Biochemist: The starting design is a 71-residue minibinder: MTKIERLERRGRDLEEFIETALKFISAIDSTSDGEQAAALITALVSLIQGFIQYLNSLDSDDSDEREEQKR

Its target is the putative Nudix hydrolase YfcD from Lactobacillaceae: MPADQLHEAWDVYDRQLRVVGRQLRANPVTPGHYHLVVNAFVFNRQGQVLLQQRSLDKLNFPGYWDTSAGGAVKAGETIEAAMARELREELGLAVPITAADNYRLMPHSHWISAWFAVTTDWTVSDFTPQLEELQRVAYFSLPAAQQQLTQIGFDNYHLELQQAWAHLQLGVAQS

Structure prediction before any mutation:
């Protein structure tokens, strides 16, 4: 089974991110309604992005390189709180997450992904991988990260990584 | 994901790419620092190259289903 538990409940949203219900994760989401997922790309000051390597024990996509951290939004949780929780749980990274870090919302057929970009001064040894979910982390140059993300094969990840980096560059330029 | 939904997603992606590119152009136009302008131009070129690569990678009808399984 995936790391998320099917007996847990999550909130269900309309396209405008208004809560319209709550249901068990095992139940299909009604067309026109969505659950929420958060994902982050974490960068160091050198412009490299942190990726996680999924645990070999994961049912889906074992051993593939994936975004820095991510997961489902829990019932009653904001996307900012969910993103902070996933970074802390999966990486041991305690960083404040604000709406300004959310650079994109990506709707899919049954879920909406909220994408976050942040920077950290942490080196690889500072992270504490949650070994039930991932086996290790590493920093990649952007071209190397794009190559790794090709392996897991999700269409939007290339765009999302690039938009994360662009978001951070524009933030530096405006400061 | 249906064919119509895929086209709508690509349209949104293009609109957001254009908005991001326009923000870089505005930042370049408003800076008086030549090194910063050069860095922003390099970033804009990289953004364009990456968007072209993204467009070239688009394919599969089952991508959303596979990604949902990953969670």
């Amino acid at each position: 089974m995936p790391a998320d538990q099917l007996h847990e409940a999550w909130d269900v949203y309309d396209r405008q991110l208004r809560v319209v219900g709550r249901q068990l994760r095992a139940n299909p989401v009604t067309p026109g309604h969505y659950h929420l997922v958060v994902n982050a790309f974490v960068f160091n000051r050198q412009g490299q992005v942190l990726l996680q390597q999924r645990s070999l024990d994961k049912l889906n996509f074992p051993g593939y390189w994936d975004t820095s951290a991510g997961g489902a939004v829990k019932a009653g949780e904001t996307i900012e709180a969910a993103m902070a929780r996933e970074l802390r749980e999966e990486l041991g990274l305690a960083v404040p997450i604000t709406a300004a870090d959310n650079y994109r919302l990506m709707p899919h057929s049954h879920w909406i992904s909220a994408w976050f970009a942040v920077t950290t001064d942490w080196t690889v040894s500072d992270f504490t991988p949650q070994l039930e979910e991932l086996q290790r982390v590493a920093y990649f140059s952007l071209p190397a990260a794009q190559q790794q993300l090709t392996q897991i094969g999700f269409d939007n990840y290339h765009l999302e990584l690039q938009q994360a980096w662009a978001h951070l560059q524009l933030g530096v330029a405006q400061s | 994901m249906t064919k119509i939904e895929r086209l709508e997603r690509r349209g949104r992606d293009l609109e957001e790419f254009i908005e991001t590119a326009l923000k870089f152009i505005s930042a370049i136009d408003s800076t008086s620092d030549g090194e910063q302008a050069a860095a922003l131009i390099t970033a804009l070129v990289s953004l364009i190259q990456g968007f072209i690569q993204y467009l070239n990678s688009l394919d599969s009808d089952d991508s959303d289903e596979r990604e949902e399984q990953k969670r």

How does the binder sit?

Structural biologist: Its first two helices lie against the target's helical stretch from Asp155 to Ala173, and helix 1 also reaches target Arg104, Met106 and His108. Helix 3 meets an aromatic patch formed by the target's Phe61, Trp111, Phe154 and Tyr157. All structures and outcomes here are computed, so the verdicts reflect predicted interface scores and not measured affinities.

Biochemist: What does R71Q do?

Structural biologist: Arg71, at the binder's tail, forms a salt bridge with target Asp4. The variant is superior by the score and becomes the running best. Gln71 rests against target Val37 and Trp111, while binder Ala43 and Ser46 lose contact with target Trp165. A shorter, neutral side chain may settle more easily beside the nonpolar Val37 and Trp111.

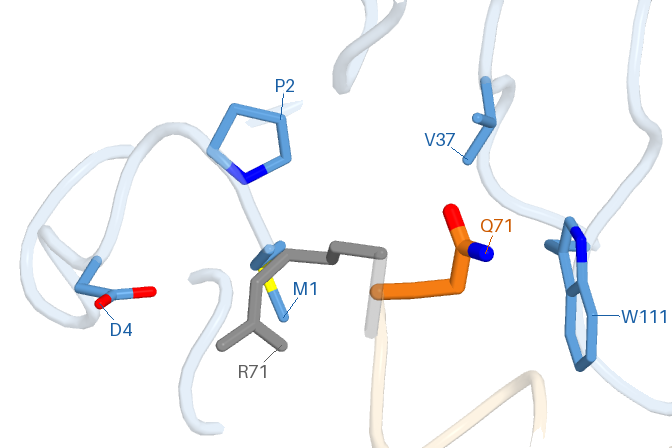
R71Q near target Asp4, Val37 and Trp111, with the old side chain gray, the new one orange and target residues blue. Each close-up shows one of several predicted models, with close polar atoms joined by dashes; the discussion ignores those that don't recur across predictions.

Biochemist: And D64N?

Structural biologist: Asp64, in binder helix 3, lies against target His108 and hydrogen-bonds to it. The result is a predicted loss. Asn64 keeps no steady contact with the target. Since the side chains are similar in size, the carboxylate probably matters here.

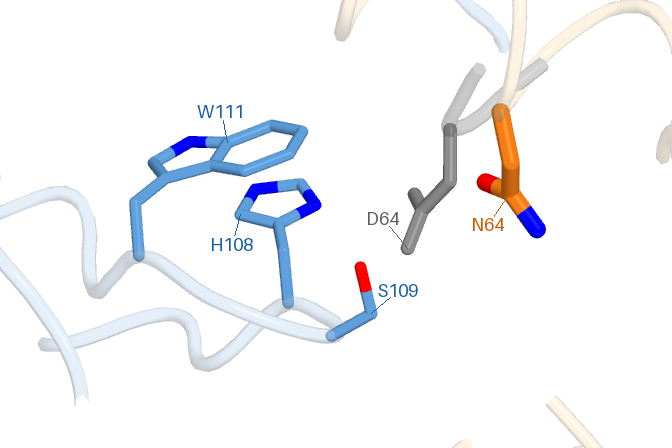
D64N beside target His108, Ser109 and Trp111.

Biochemist: How does D13W fare?

Structural biologist: Asp13, in binder helix 1, pairs with the charge of target Arg104 and touches Leu159. This variant is inferior by the score. Trp13 spreads over target Met106, Asp155, Asn156 and Leu159, but the added surface apparently cannot replace a polar link to Arg104.

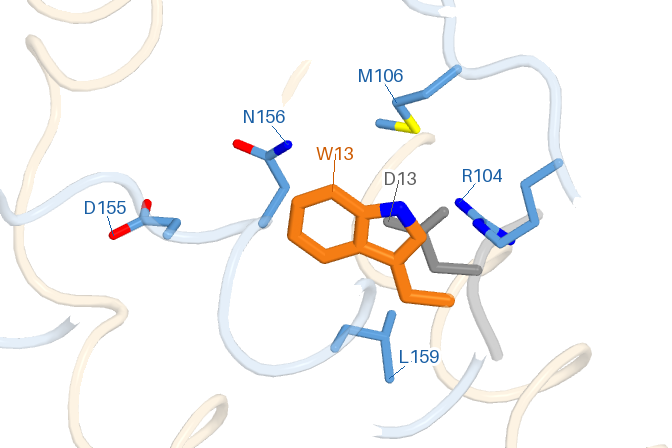
D13W among target Arg104, Met106, Asp155, Asn156 and Leu159.

Biochemist: What about F24L?

Structural biologist: Phe24, further along helix 1, contacts target Ala166, Gln169 and Leu170. The predicted gain is large, and F24L joins R71Q in the running best. Leu24 touches only Leu170, but binder Gln36, Leu40 and Leu47 gain contacts with target Ala173, Gln169 and Gln163, respectively. Removing the bulky ring plausibly lets helix 2 close in on the target helix.

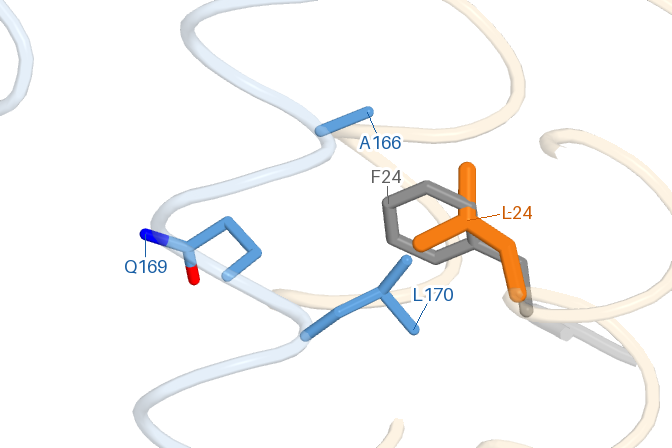
F24L facing target Ala166, Gln169 and Leu170.

Biochemist: What happens with Q53S?

Structural biologist: Gln53, in binder helix 2, leans on target Gln146 and His158. The score is essentially unchanged, so the running best keeps glutamine. Ser53 reaches the same partners, suggesting that a long side chain is unnecessary.

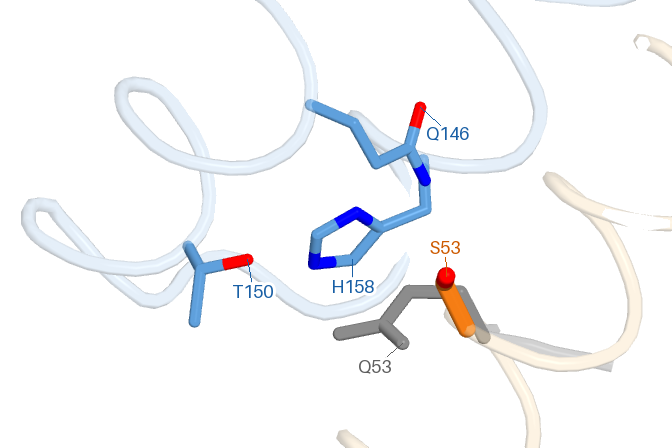
Q53S with target Gln146, Thr150 and His158.

Biochemist: And S46Q, in the same helix?

Structural biologist: Binder Ser46 only grazes target Leu142 and Gln162. The variant comes out about level and is not kept. Gln46 makes firmer contact with Leu142 while binder Gln53 loses target Gln146, so the changes may offset each other.

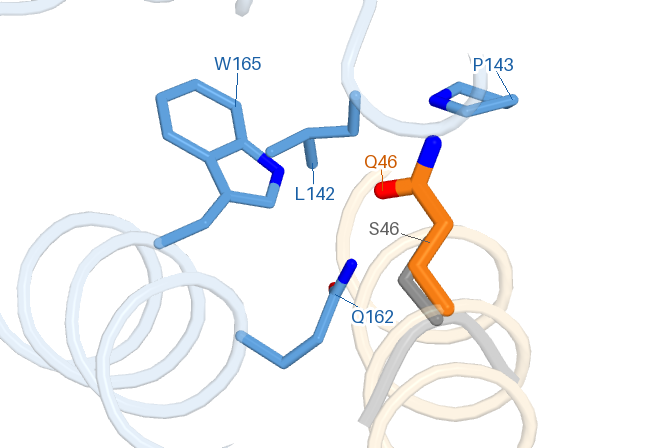
S46Q near target Leu142, Gln162 and Trp165.

Biochemist: What does F17Q give?

Structural biologist: Phe17, in binder helix 1, has only marginal contact with target Gln163. Replacing it brings a predicted loss. Gln17 hydrogen-bonds to Gln163 and touches target Leu159, though binder Tyr54 loses target Asn156. The new contacts do not explain the result; perhaps the phenyl ring supports the binder's own helical packing.

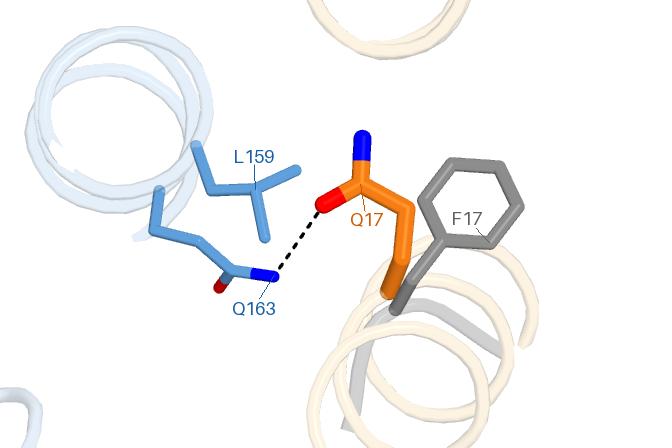
F17Q beside target Leu159 and Gln163.

Biochemist: How about Y54D?

Structural biologist: Tyr54, in binder helix 2, covers target Asp155, Asn156 and Leu159. By the score, the variant is inferior to the running best. Asp54 hydrogen-bonds to target His158 and the backbone of Leu159. Those bonds probably cannot repay the loss of the ring's broad surface, and a negative charge near Asp155 may add a cost.

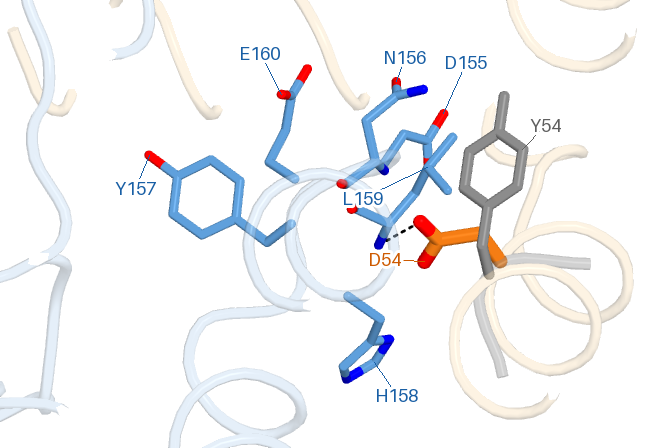
Y54D against target Asp155, Asn156, His158 and Leu159.

Biochemist: What comes of D13N?

Structural biologist: Binder Asp13 still has its salt bridge to target Arg104 and its contact with Leu159. This is a predicted gain, making R71Q+F24L+D13N the running best. Asn13 hydrogen-bonds to Arg104 and retains Leu159, while binder Met1 picks up target His108 and Ser109, and binder Arg9 picks up target Pro107. Taken with D13W, this suggests that the position suits a small polar partner for Arg104, with no need for a negative charge.

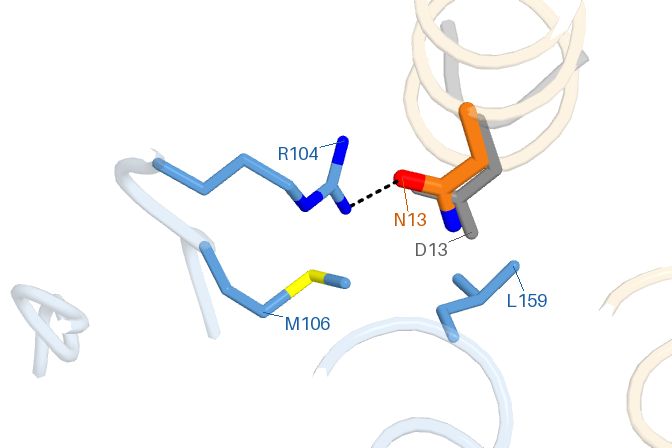
D13N with target Arg104, Met106 and Leu159.

Biochemist: And E67W?

Structural biologist: Glu67, in binder helix 3, lies against target Trp111 and Phe154. The substitution is inferior by the score. Trp67 keeps both and adds target His108 and Tyr157, but the contacts just gained by binder Met1 and Arg9 disappear. Accommodating the large ring may shift the binder elsewhere.

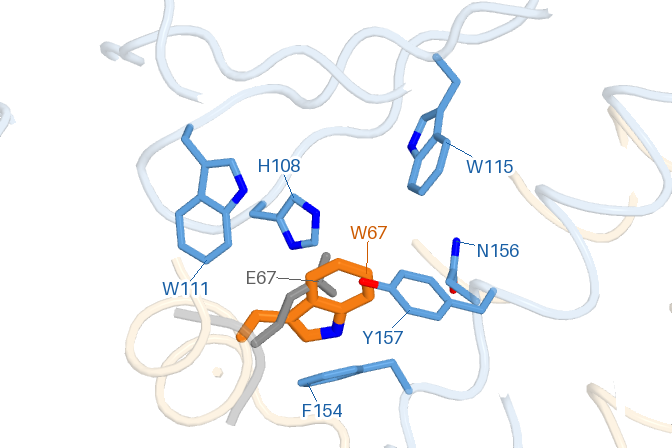
E67W among target His108, Trp111, Phe154 and Tyr157.

Biochemist: What is the effect of E8Q?

Structural biologist: Glu8, in binder helix 1, has no stable partner on the target. There is neither a predicted gain nor a loss, and the running best stands. Gln8 finds no partner either, which probably explains the indifference.

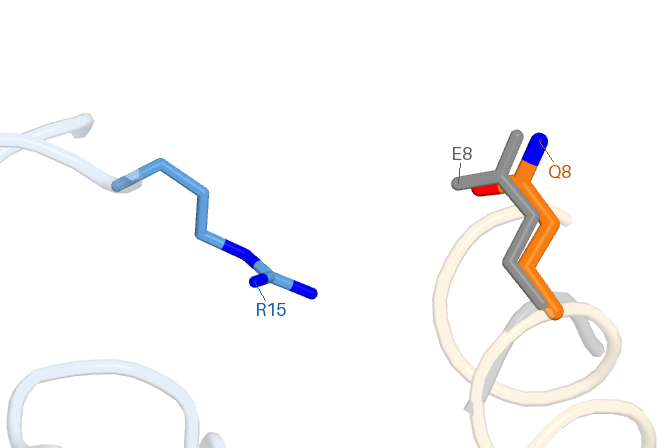
E8Q with target Arg15.

Biochemist: How does Q53S behave on the current running best?

Structural biologist: Binder Gln53 again starts against target Gln146 and His158. Once more the score is about even, and serine is not adopted. Ser53 now hydrogen-bonds to His158 but leaves Gln146, and binder Ser63 loses its hydrogen bond to target Asp155. It looks like an exchange of comparable interactions.

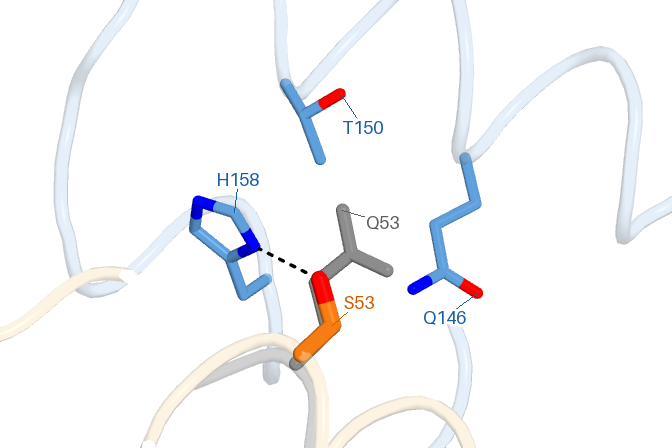
Q53S beside target Gln146, Thr150 and His158.

Biochemist: What about S57H?

Structural biologist: Ser57, near the end of binder helix 2, touches target Asp155. The variant roughly ties with the running best and is set aside. His57 merely brushes target Thr150, Asp155 and His158, so its ring seems to find no snug site.

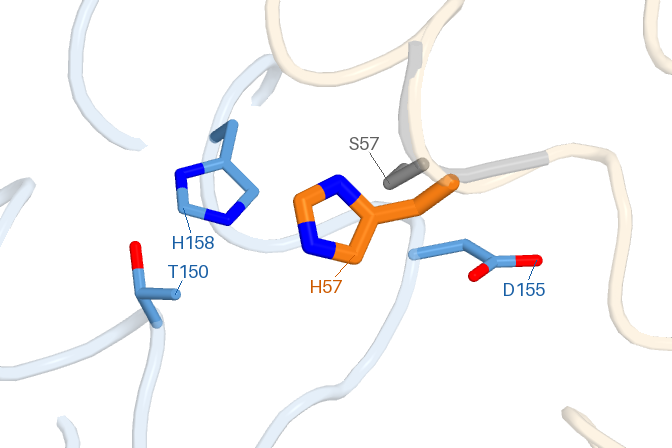
S57H near target Thr150, Asp155 and His158.

Biochemist: And R12K?

Structural biologist: Arg12, in binder helix 1, makes no persistent target contact. The score holds about steady, so arginine stays. Lys12 hydrogen-bonds to the backbone of target Leu105 but sits near the positive Arg104, where repulsion may cancel the benefit.

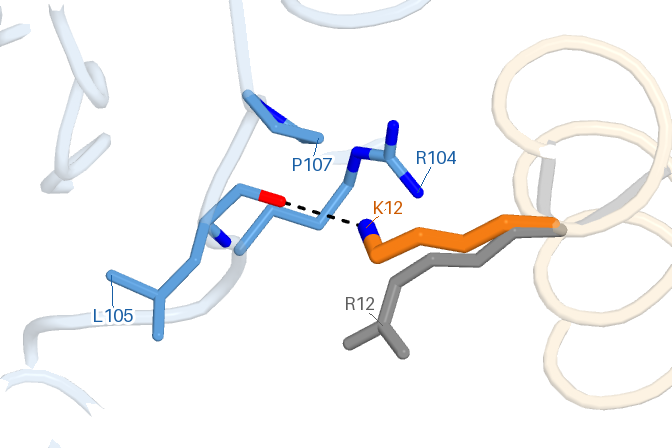
R12K with target Arg104, Leu105 and Pro107.

Biochemist: How does E67D turn out?

Structural biologist: Binder Glu67 rests on target Trp111 and Phe154, as before. Shortening it produces a predicted loss. Asp67 keeps those neighbours and hydrogen-bonds to target Tyr157, but binder Arg66 loses its bond to the backbone of target Ile152, and binder Leu58 leaves target Asp155. With tryptophan also inferior, glutamate's length and flexibility may be what keeps helix 3 well seated.

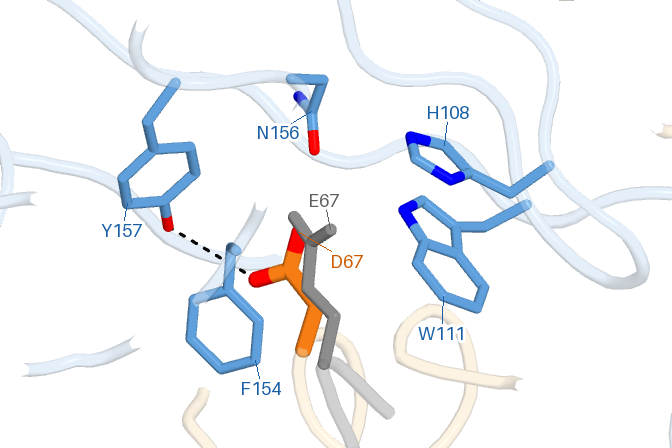
E67D among target Trp111, Phe154 and Tyr157.

Biochemist: What does A39T do?

Structural biologist: Ala39, in binder helix 2, scarcely reaches target Gln169. The variant is comparable by the score and is not carried forward. Thr39 makes fuller contact with Gln169, which is probably too peripheral to matter much.

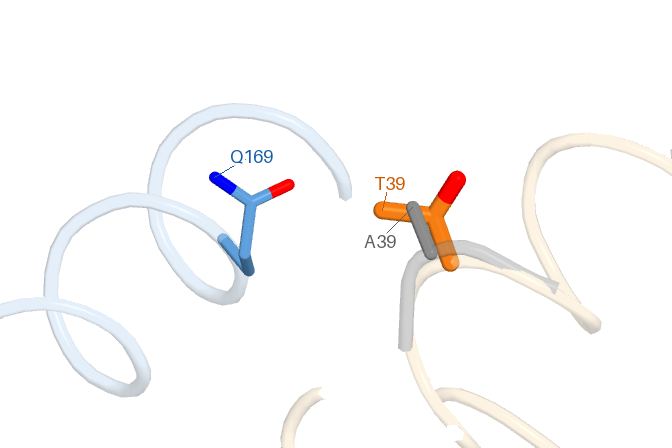
A39T beside target Gln169.

Biochemist: Which design is best overall?

Structural biologist: R71Q+F24L+D13N is far superior to the start by the score, and its interface is predicted with confidence.

Its sequence is: MTKIERLERRGRNLEEFIETALKLISAIDSTSDGEQAAALITALVSLIQGFIQYLNSLDSDDSDEREEQKQ

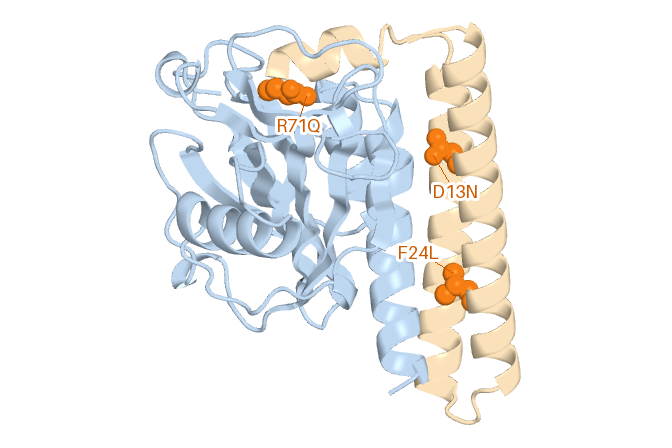
The whole final complex, with the target pale blue, the binder pale orange and the side chains of R71Q+F24L+D13N as orange spheres.

Biochemist: So what does this target want from a binder?

Structural biologist: Along the target's helical stretch, the predictions favor nonpolar side chains that fit closely. That means leucine over phenylalanine at binder position 24, with binder Leu40, Leu47, Phe51 and the ring of Tyr54 lying against the target. They also favor a small polar residue at position 13, preferably asparagine, facing target Arg104 alongside binder Glu16.

In helix 3, they favor aspartate at 64 for target His108 and glutamate at 67 against target Trp111 and Phe154, followed by a neutral glutamine at the tail. Binder Arg66 and Lys70 also engage the aromatic patch, although no variant tests them.

The substitutions tried at binder positions 8, 12, 39, 46, 53 and 57 make little difference. The predictions disfavor tryptophan at 13 or 67, aspartate at 54 or 67, asparagine at 64 and glutamine in place of Phe17. Several of those add local contacts, so a side chain is best judged by how the whole binder sits around it.